Engineer: The target is a formyltransferase family protein from a Betaproteobacteria bacterium.

Target sequence: MNKNGKSVLFLGKARDGHVDRAVEYCRCYFDAVQVFLGDWGDSRPAALDDARPDLIISYLSRWIVAPPLLSRAKLAINFHPGPPEYPGYGCNNFAVYEGADQFGTTCHHMAPQIDTGPIIAVARFPLLPGDTGGTLLLRTYDYQLVLFYDVVGRLIRGEDLPSAPDRWGRKPFTRRQFEALGQITPDMSAAEVARRRMAMDVSALRRGN

Starting binder: MTPKEVVDFLIQQYDTNPDIPLKEVLAVLKEFAKKMSRAEKIEAKRLLQEKIDAGDTSESTKGMFEHVKEVIKNL

Predicted complex (target, then binder):
Amino acid sequence: MNKNGKSVLFLGKARDGHVDRAVEYCRCYFDAVQVFLGDWGDSRPAALDDARPDLIISYLSRWIVAPPLLSRAKLAINFHPGPPEYPGYGCNNFAVYEGADQFGTTCHHMAPQIDTGPIIAVARFPLLPGDTGGTLLLRTYDYQLVLFYDVVGRLIRGEDLPSAPDRWGRKPFTRRQFEALGQITPDMSAAEVARRRMAMDVSALRRGN
Amino acid sequence: MTPKEVVDFLIQQYDTNPDIPLKEVLAVLKEFAKKMSRAEKIEAKRLLQEKIDAGDTSESTKGMFEHVKEVIKNL
Repeated sequence: MNKNGKSVLFLGKARDGHVDRAVEYCRCYFDAVQVFLGDWGDSRPAALDDARPDLIISYLSRWIVAPPLLSRAKLAINFHPGPPEYPGYGCNNFAVYEGADQFGTTCHHMAPQIDTGPIIAVARFPLLPGDTGGTLLLRTYDYQLVLFYDVVGRLIRGEDLPSAPDRWGRKPFTRRQFEALGQITPDMSAAEVARRRMAMDVSALRRGN
Repeated sequence: MTPKEVVDFLIQQYDTNPDIPLKEVLAVLKEFAKKMSRAEKIEAKRLLQEKIDAGDTSESTKGMFEHVKEVIKNL
């Protein structure tokens, strides 16, 4: 079988079953795949200083993809575990807190500003009764792998990537905003406390520890 | 990239992902600093101090800025 000749730089989260499947997919169909999987705090791979891949795939990357690296690639795409309405950190937590009807995952071109690049494709799905921040994110990861297969499959076949009409719906949530969401104070109603606790409950994600 | 663009980029990266460790920010800064003149390094430090003084970021982000300024000083 003749594999696709484009070189791939894959950056992702270590010890994650979805990421492992995405890497395996790339290795099956591209001739040259360089893979860096890590946890937060792992040393930045020195190879990133000089890398000039045809394609960068950022799939829950634990390292920053900075403009110099972006400029050396022919194409750079990211898989964001949230829909365009929820860019940035804690997107799942904020969606639960706000009582969103739907959530999703977004594949987009990478740009210097986080979660601001042109949107390629979006997968959308409803929230379920009783969703917490953790249950929502866990389900999002499943949809993200399917979206990955669809988008990257197009690249493997030599097809053009789609251009979704979707636009990023707000500025990325910040560290300060996330910290504020986690606060519980004595003057809050029981309903407000419950909303924040459901939003911030990520216990479903702790199974892998 | 201009000093302002570098500063804005680093702030956004750290501020919008609280799990990013200082070590990674500093590693990326080293890549930028390879191309900066002394004047550009001085301007970057000034801009970082301006962001700290504005008070619109978390305490951990302000702490990150102080470490970045110190690394730039030593480059």

Analyst: All structures and outcomes here are computed predictions, with no experimental check.

Engineer: The binder's Gln13, in helix 1, touches target Ile64, while loop residue Asn17 contacts target Trp40, Tyr89 and Arg175. Is Gln13Glu/Asn17Phe a tighter or looser binder?

Analyst: Much looser, by prediction. Glu13 still touches target Ile64, but Phe17 lies against Trp40, Trp63 and Ile64, giving up Tyr89 and the backbone hydrogen bond to Arg175. The ring may displace the loop, though the added charge could also matter.

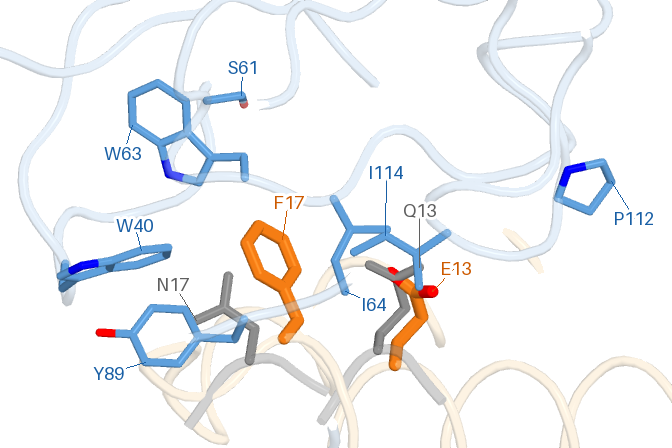
Gln13Glu/Asn17Phe near target Trp40, Ile64 and Tyr89, with old side chains gray, new ones orange and target residues blue. The close-ups each come from a single predicted structure, whose polar contacts are dashed; the text counts only contacts that most of the models share.

Engineer: Met1 rests on target Pro67, and Lys34 in helix 2 has no lasting contact. With Met1Leu/Lys34Tyr, is binding tightened or loosened?

Analyst: Loosened, in the model. Leu1 keeps target Pro67 and Tyr34 stays out of the interface, so the contacts offer no clear explanation.

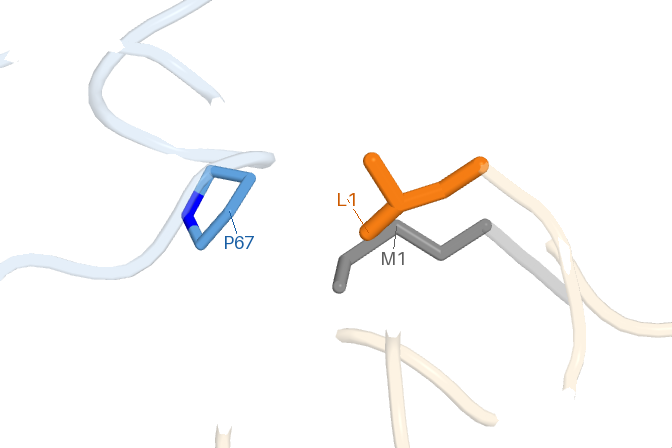
Met1Leu beside target Pro67.

Engineer: Loop residue Pro18 contacts target Tyr89 and Arg175. Glu24, in helix 2, makes a salt bridge to target Arg44, touches Trp63 and hydrogen-bonds to Ile64's backbone. Suppose we introduce Pro18Asn/Glu24Trp?

Analyst: Binding would probably weaken sharply, and no reliable complex is predicted. Tryptophan is bulky and cannot form that salt bridge, although losing proline's rigidity may contribute.

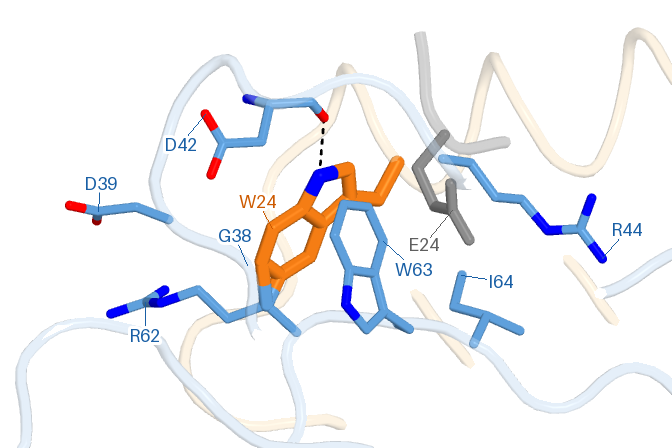
Glu24Trp among target Arg44, Trp63 and Ile64.

Engineer: Pro21, just before helix 2, touches target Gly41. Is Pro21Ser tighter or looser than the running best?

Analyst: Tighter, by prediction, so it carries forward. Ser21 meets target Trp40, Ile20 gains target Trp63, and Asp19 pairs with target Arg62, while two hydrogen bonds to Arg175 disappear. Removing proline's constraint may let the loop settle more comfortably.

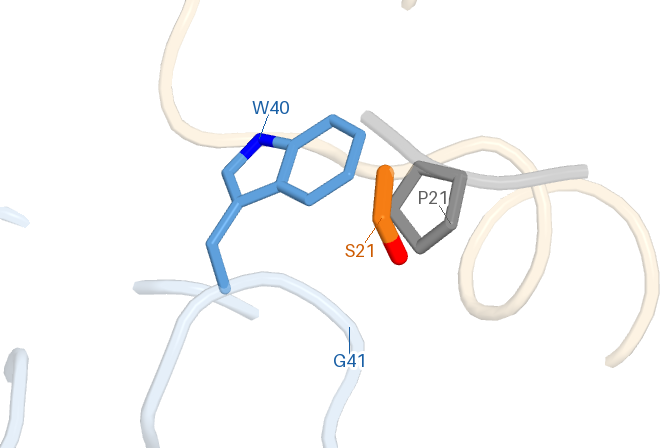
Pro21Ser beside target Trp40 and Gly41.

Engineer: Gln12 in helix 1 touches target Gln113 and Ile114, Asp19 has that salt bridge, and Val68 in helix 4 makes no stable contact. Does Gln12Asp/Asp19Asn/Val68Leu tighten or loosen binding?

Analyst: It is predicted to tighten it, and all three edits join the running best. Asp12 hydrogen-bonds to target Ile114's backbone. Asn19 touches target Leu60 and trades the salt bridge for a hydrogen bond from its own backbone to Arg62. Leu68 stays clear of the target. The salt bridge seems dispensable, but no single edit can take the credit.

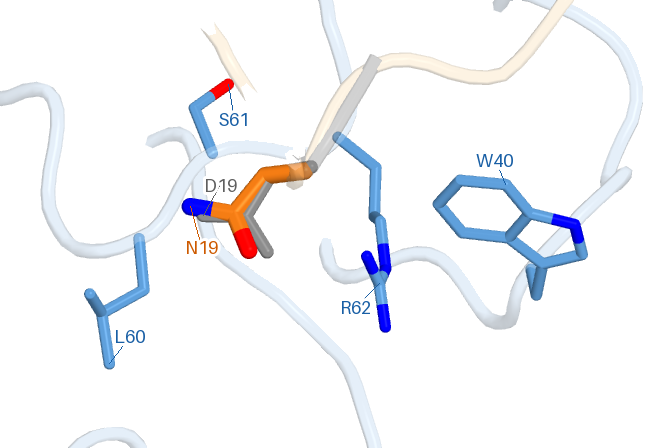
Asp19Asn near target Leu60 and Arg62.

Engineer: Loop residue Ile20 lies against target Arg62, Trp63 and Ile64, Glu24 pairs with target Arg44, and Ser60 in helix 4 hydrogen-bonds to target Glu179. What would Ile20Ala/Glu24Lys/Ser60Glu do?

Analyst: Binding would likely weaken greatly. Ala20 retains only Ile64 of those three target partners, Lys24 loses the salt bridge, and Glu60 puts a negative charge beside target Glu179. Any of these could hurt.

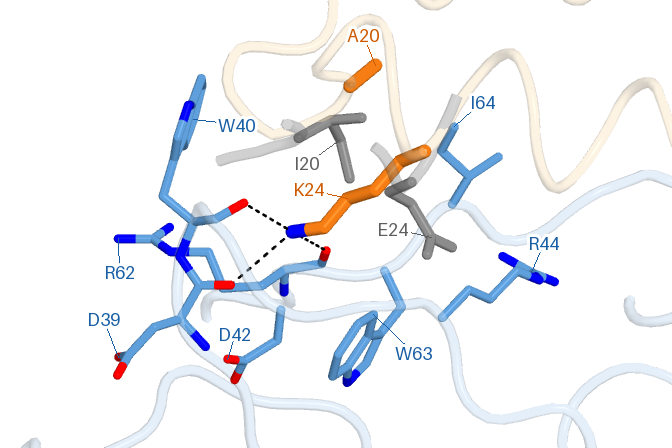
Ile20Ala/Glu24Lys near target Arg44, Arg62, Trp63 and Ile64.

Engineer: Asp12 bonds to target Ile114. Thr16, ending helix 1, touches target Ile114 and Pro172 and bonds backbone to backbone with Tyr89. Val28 in helix 2 touches target Arg44 and Ile64. Is Asp12Ala/Thr16Met/Val28Ile tighter or looser?

Analyst: Far looser in the prediction, with no dependable placement on the target. Alanine removes a polar group, and the two larger side chains may crowd snug sites, but their effects cannot be separated.

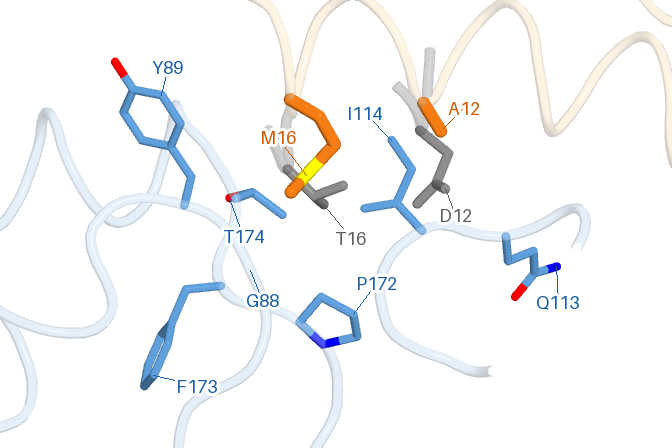
Asp12Ala/Thr16Met near target Tyr89, Ile114 and Pro172.

Engineer: Gln13 now touches target Ile64 and Ile114 and bonds to Pro112's backbone. Pro18 rests on target Tyr89, and Glu24 holds target Arg44. With Gln13Val/Pro18Gln/Glu24Asp, is binding tightened or loosened?

Analyst: Seemingly neither in the model, so the running best stands. Val13 keeps both target isoleucines, and Gln18 keeps target Tyr89 while bonding to Gly90's backbone. Asp24 preserves glutamate's contacts, suggesting that the acidic group matters more than its reach.

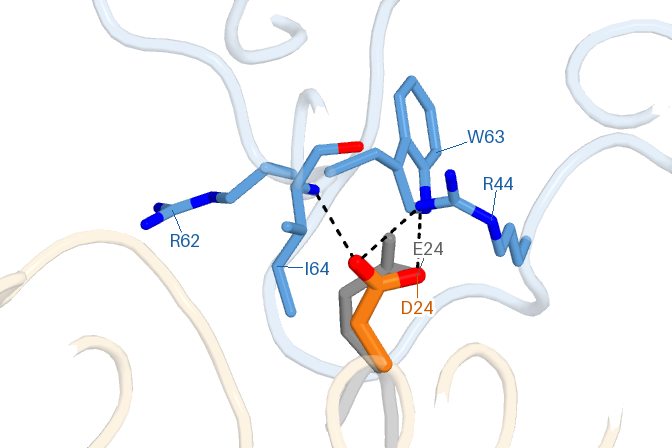
Glu24Asp with target Arg44, Trp63 and Ile64.

Engineer: Suppose Glu24Lys comes alone, replacing the acid that engages target Arg44 and Ile64's backbone?

Analyst: Binding would probably weaken a great deal. Lys24 turns toward the backbones of target Asp39, Trp40 and Asp42, abandoning both original partners. This isolates position 24 and suggests that the site wants a negative hydrogen-bond acceptor, which new bonds elsewhere cannot replace.

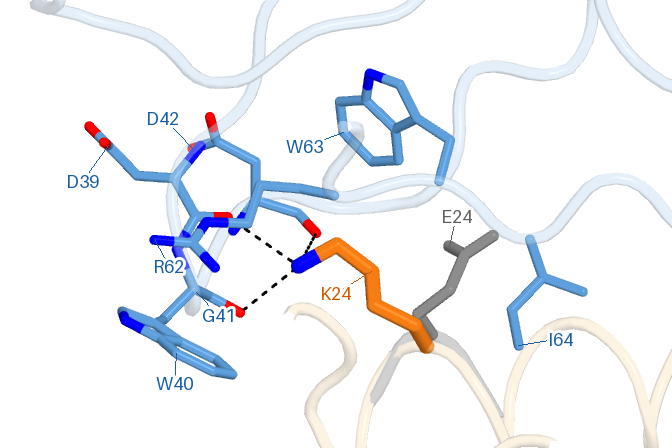
Glu24Lys near target Asp39, Trp40, Asp42 and Ile64.

Engineer: Glu31 in helix 2 sits against target Asp49, and Phe65 in helix 4 has no persistent contact. Is Glu31Gly/Phe65Leu tighter or looser?

Analyst: Tighter, by prediction, and both edits are kept. Neither new residue holds a target contact. Removing repulsion between two acids is a plausible reason, though Leu65 could also alter the binder's own packing.

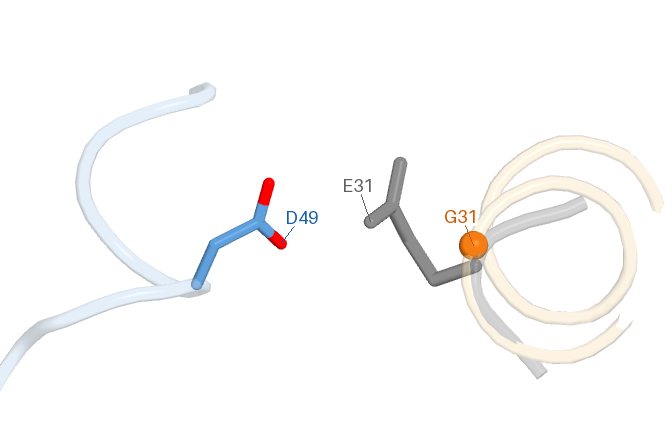
Glu31Gly near target Asp49.

Engineer: Tyr14 and Asp15 in helix 1 bond through their backbones to target Arg175, which Tyr14 also leans on. Lys23 in helix 2 touches target Gly41, Asp42 and Ser43, hydrogen-bonding to Gly41 and Ser43. Does Tyr14Leu/Asp15Ala/Lys23Met tighten or loosen binding?

Analyst: It loosens it considerably in the model. The backbone bonds to target Arg175 survive, but Leu14 loses the packing, Met23 only grazes its target loop, and Thr16 loses its bond to target Tyr89. The damage may be spread across these sites.

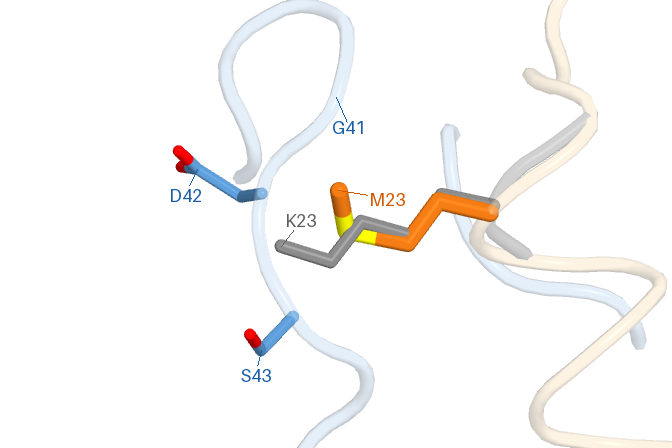
Lys23Met beside target Gly41, Asp42 and Ser43.

Engineer: Glu59 in helix 4 has no regular target partner. What would Glu59Asp do?

Analyst: Little change is expected, and it is not adopted. Asp59 merely brushes target Glu179, so shortening this peripheral acid probably matters little.

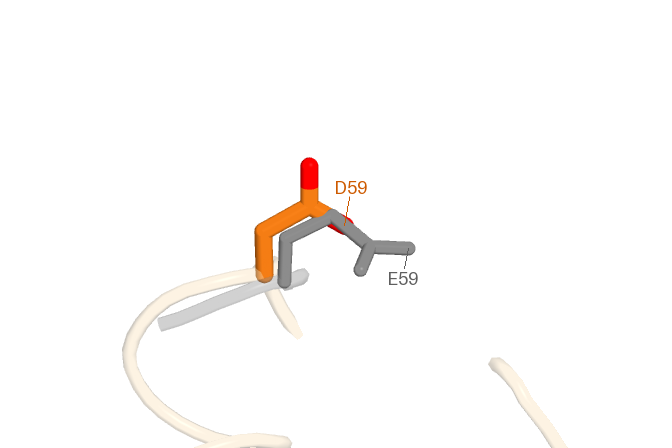
Glu59Asp, with no target residue close enough to draw.

Engineer: Phe9 in helix 1 nestles among target Ile64, Ala66, Pro67 and Pro112, while Tyr14 leans on target Arg175. Is Phe9Ala/Tyr14Asn tighter or looser?

Analyst: Much looser, by prediction, and no convincing complex emerges. Alanine probably leaves that hydrophobic patch uncovered, and asparagine offers arginine no aromatic face. Either loss could dominate.

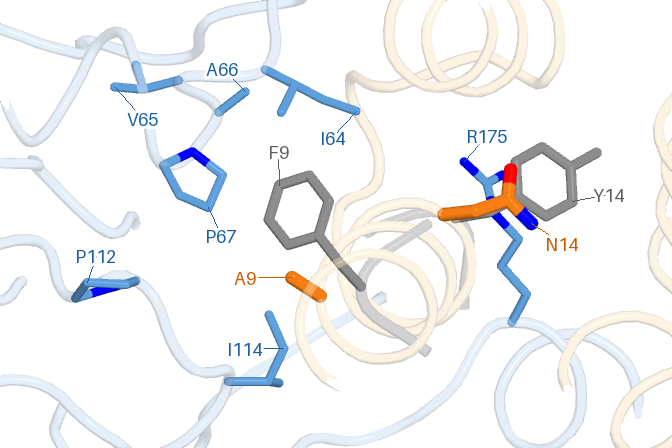
Phe9Ala/Tyr14Asn with target Ile64, Ala66, Pro67, Pro112 and Arg175.

Engineer: Lys23 lies along target Gly41, Asp42 and Ser43. With Lys23Arg, is binding tightened or loosened?

Analyst: Apparently neither in the prediction, so lysine stays. Arg23 keeps only target Ser43, including the hydrogen bond. A long, positive hydrogen-bond donor may be enough here.

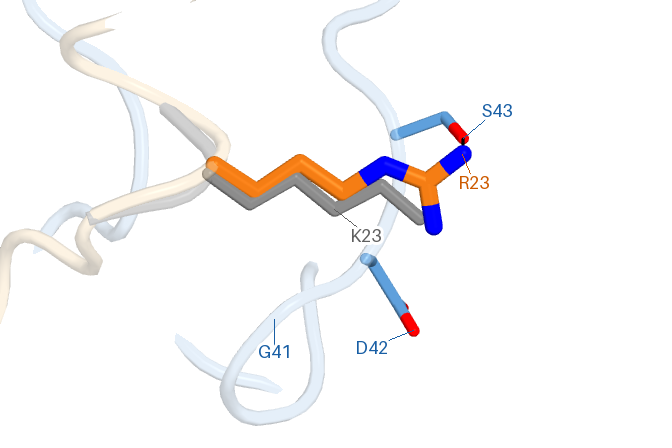
Lys23Arg beside target Gly41, Asp42 and Ser43.

Engineer: Pro18 rests on target Tyr89, and Ser60 now just skims target Arg175 and Glu179. Suppose we introduce Pro18Glu/Ser60Val?

Analyst: Predicted binding hardly changes, and the running best remains. Glu18 keeps target Tyr89 and bonds to Gly90's backbone, as glutamine did, while Val60 lies against target Arg175. Both positions appear to have some latitude.

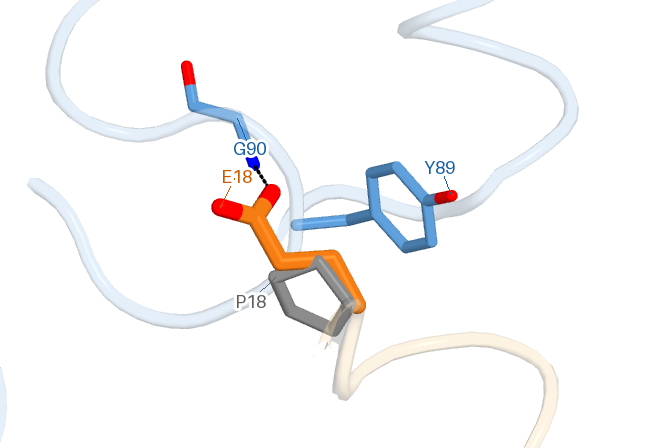
Pro18Glu beside target Tyr89 and Gly90.

Engineer: Which design is best overall?

Analyst: The one carrying Gln12Asp/Asp19Asn/Pro21Ser/Glu31Gly/Phe65Leu/Val68Leu, which is predicted to bind far better than the start.

Final binder: MTPKEVVDFLIDQYDTNPNISLKEVLAVLKGFAKKMSRAEKIEAKRLLQEKIDAGDTSESTKGMLEHLKEVIKNL

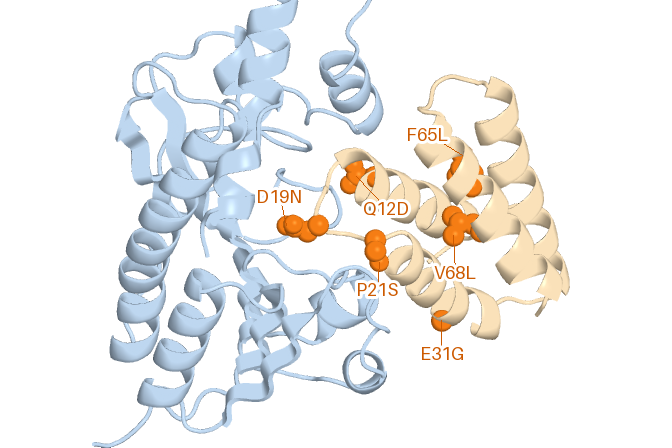
The final complex, with the target pale blue, the binder pale orange and the changed side chains as orange spheres.

Engineer: What does this target want from a binder?

Analyst: Most clearly, the predictions favor an acid at binder position 24, facing target Arg44 and Ile64's backbone, and serine over proline at 21. They also favor designs that retain hydrophobic Phe9, Ile20 and Val28 around target Ile64, aromatic Tyr14 against target Arg175, compact Thr16 by target Tyr89, and lysine or arginine at 23 by target Ser43. Asp12 and Asn19 supply hydrogen bonds in the best design. Apart from the edits at 21, 23 and 24, that interface evidence comes from combined edits, so it is tentative.

The predictions argue against lysine at 24 and, less certainly, against bulky replacements at 16, 17 or 24, shrinking Phe9 or Ile20, and placing acids beside target Asp49 or Glu179.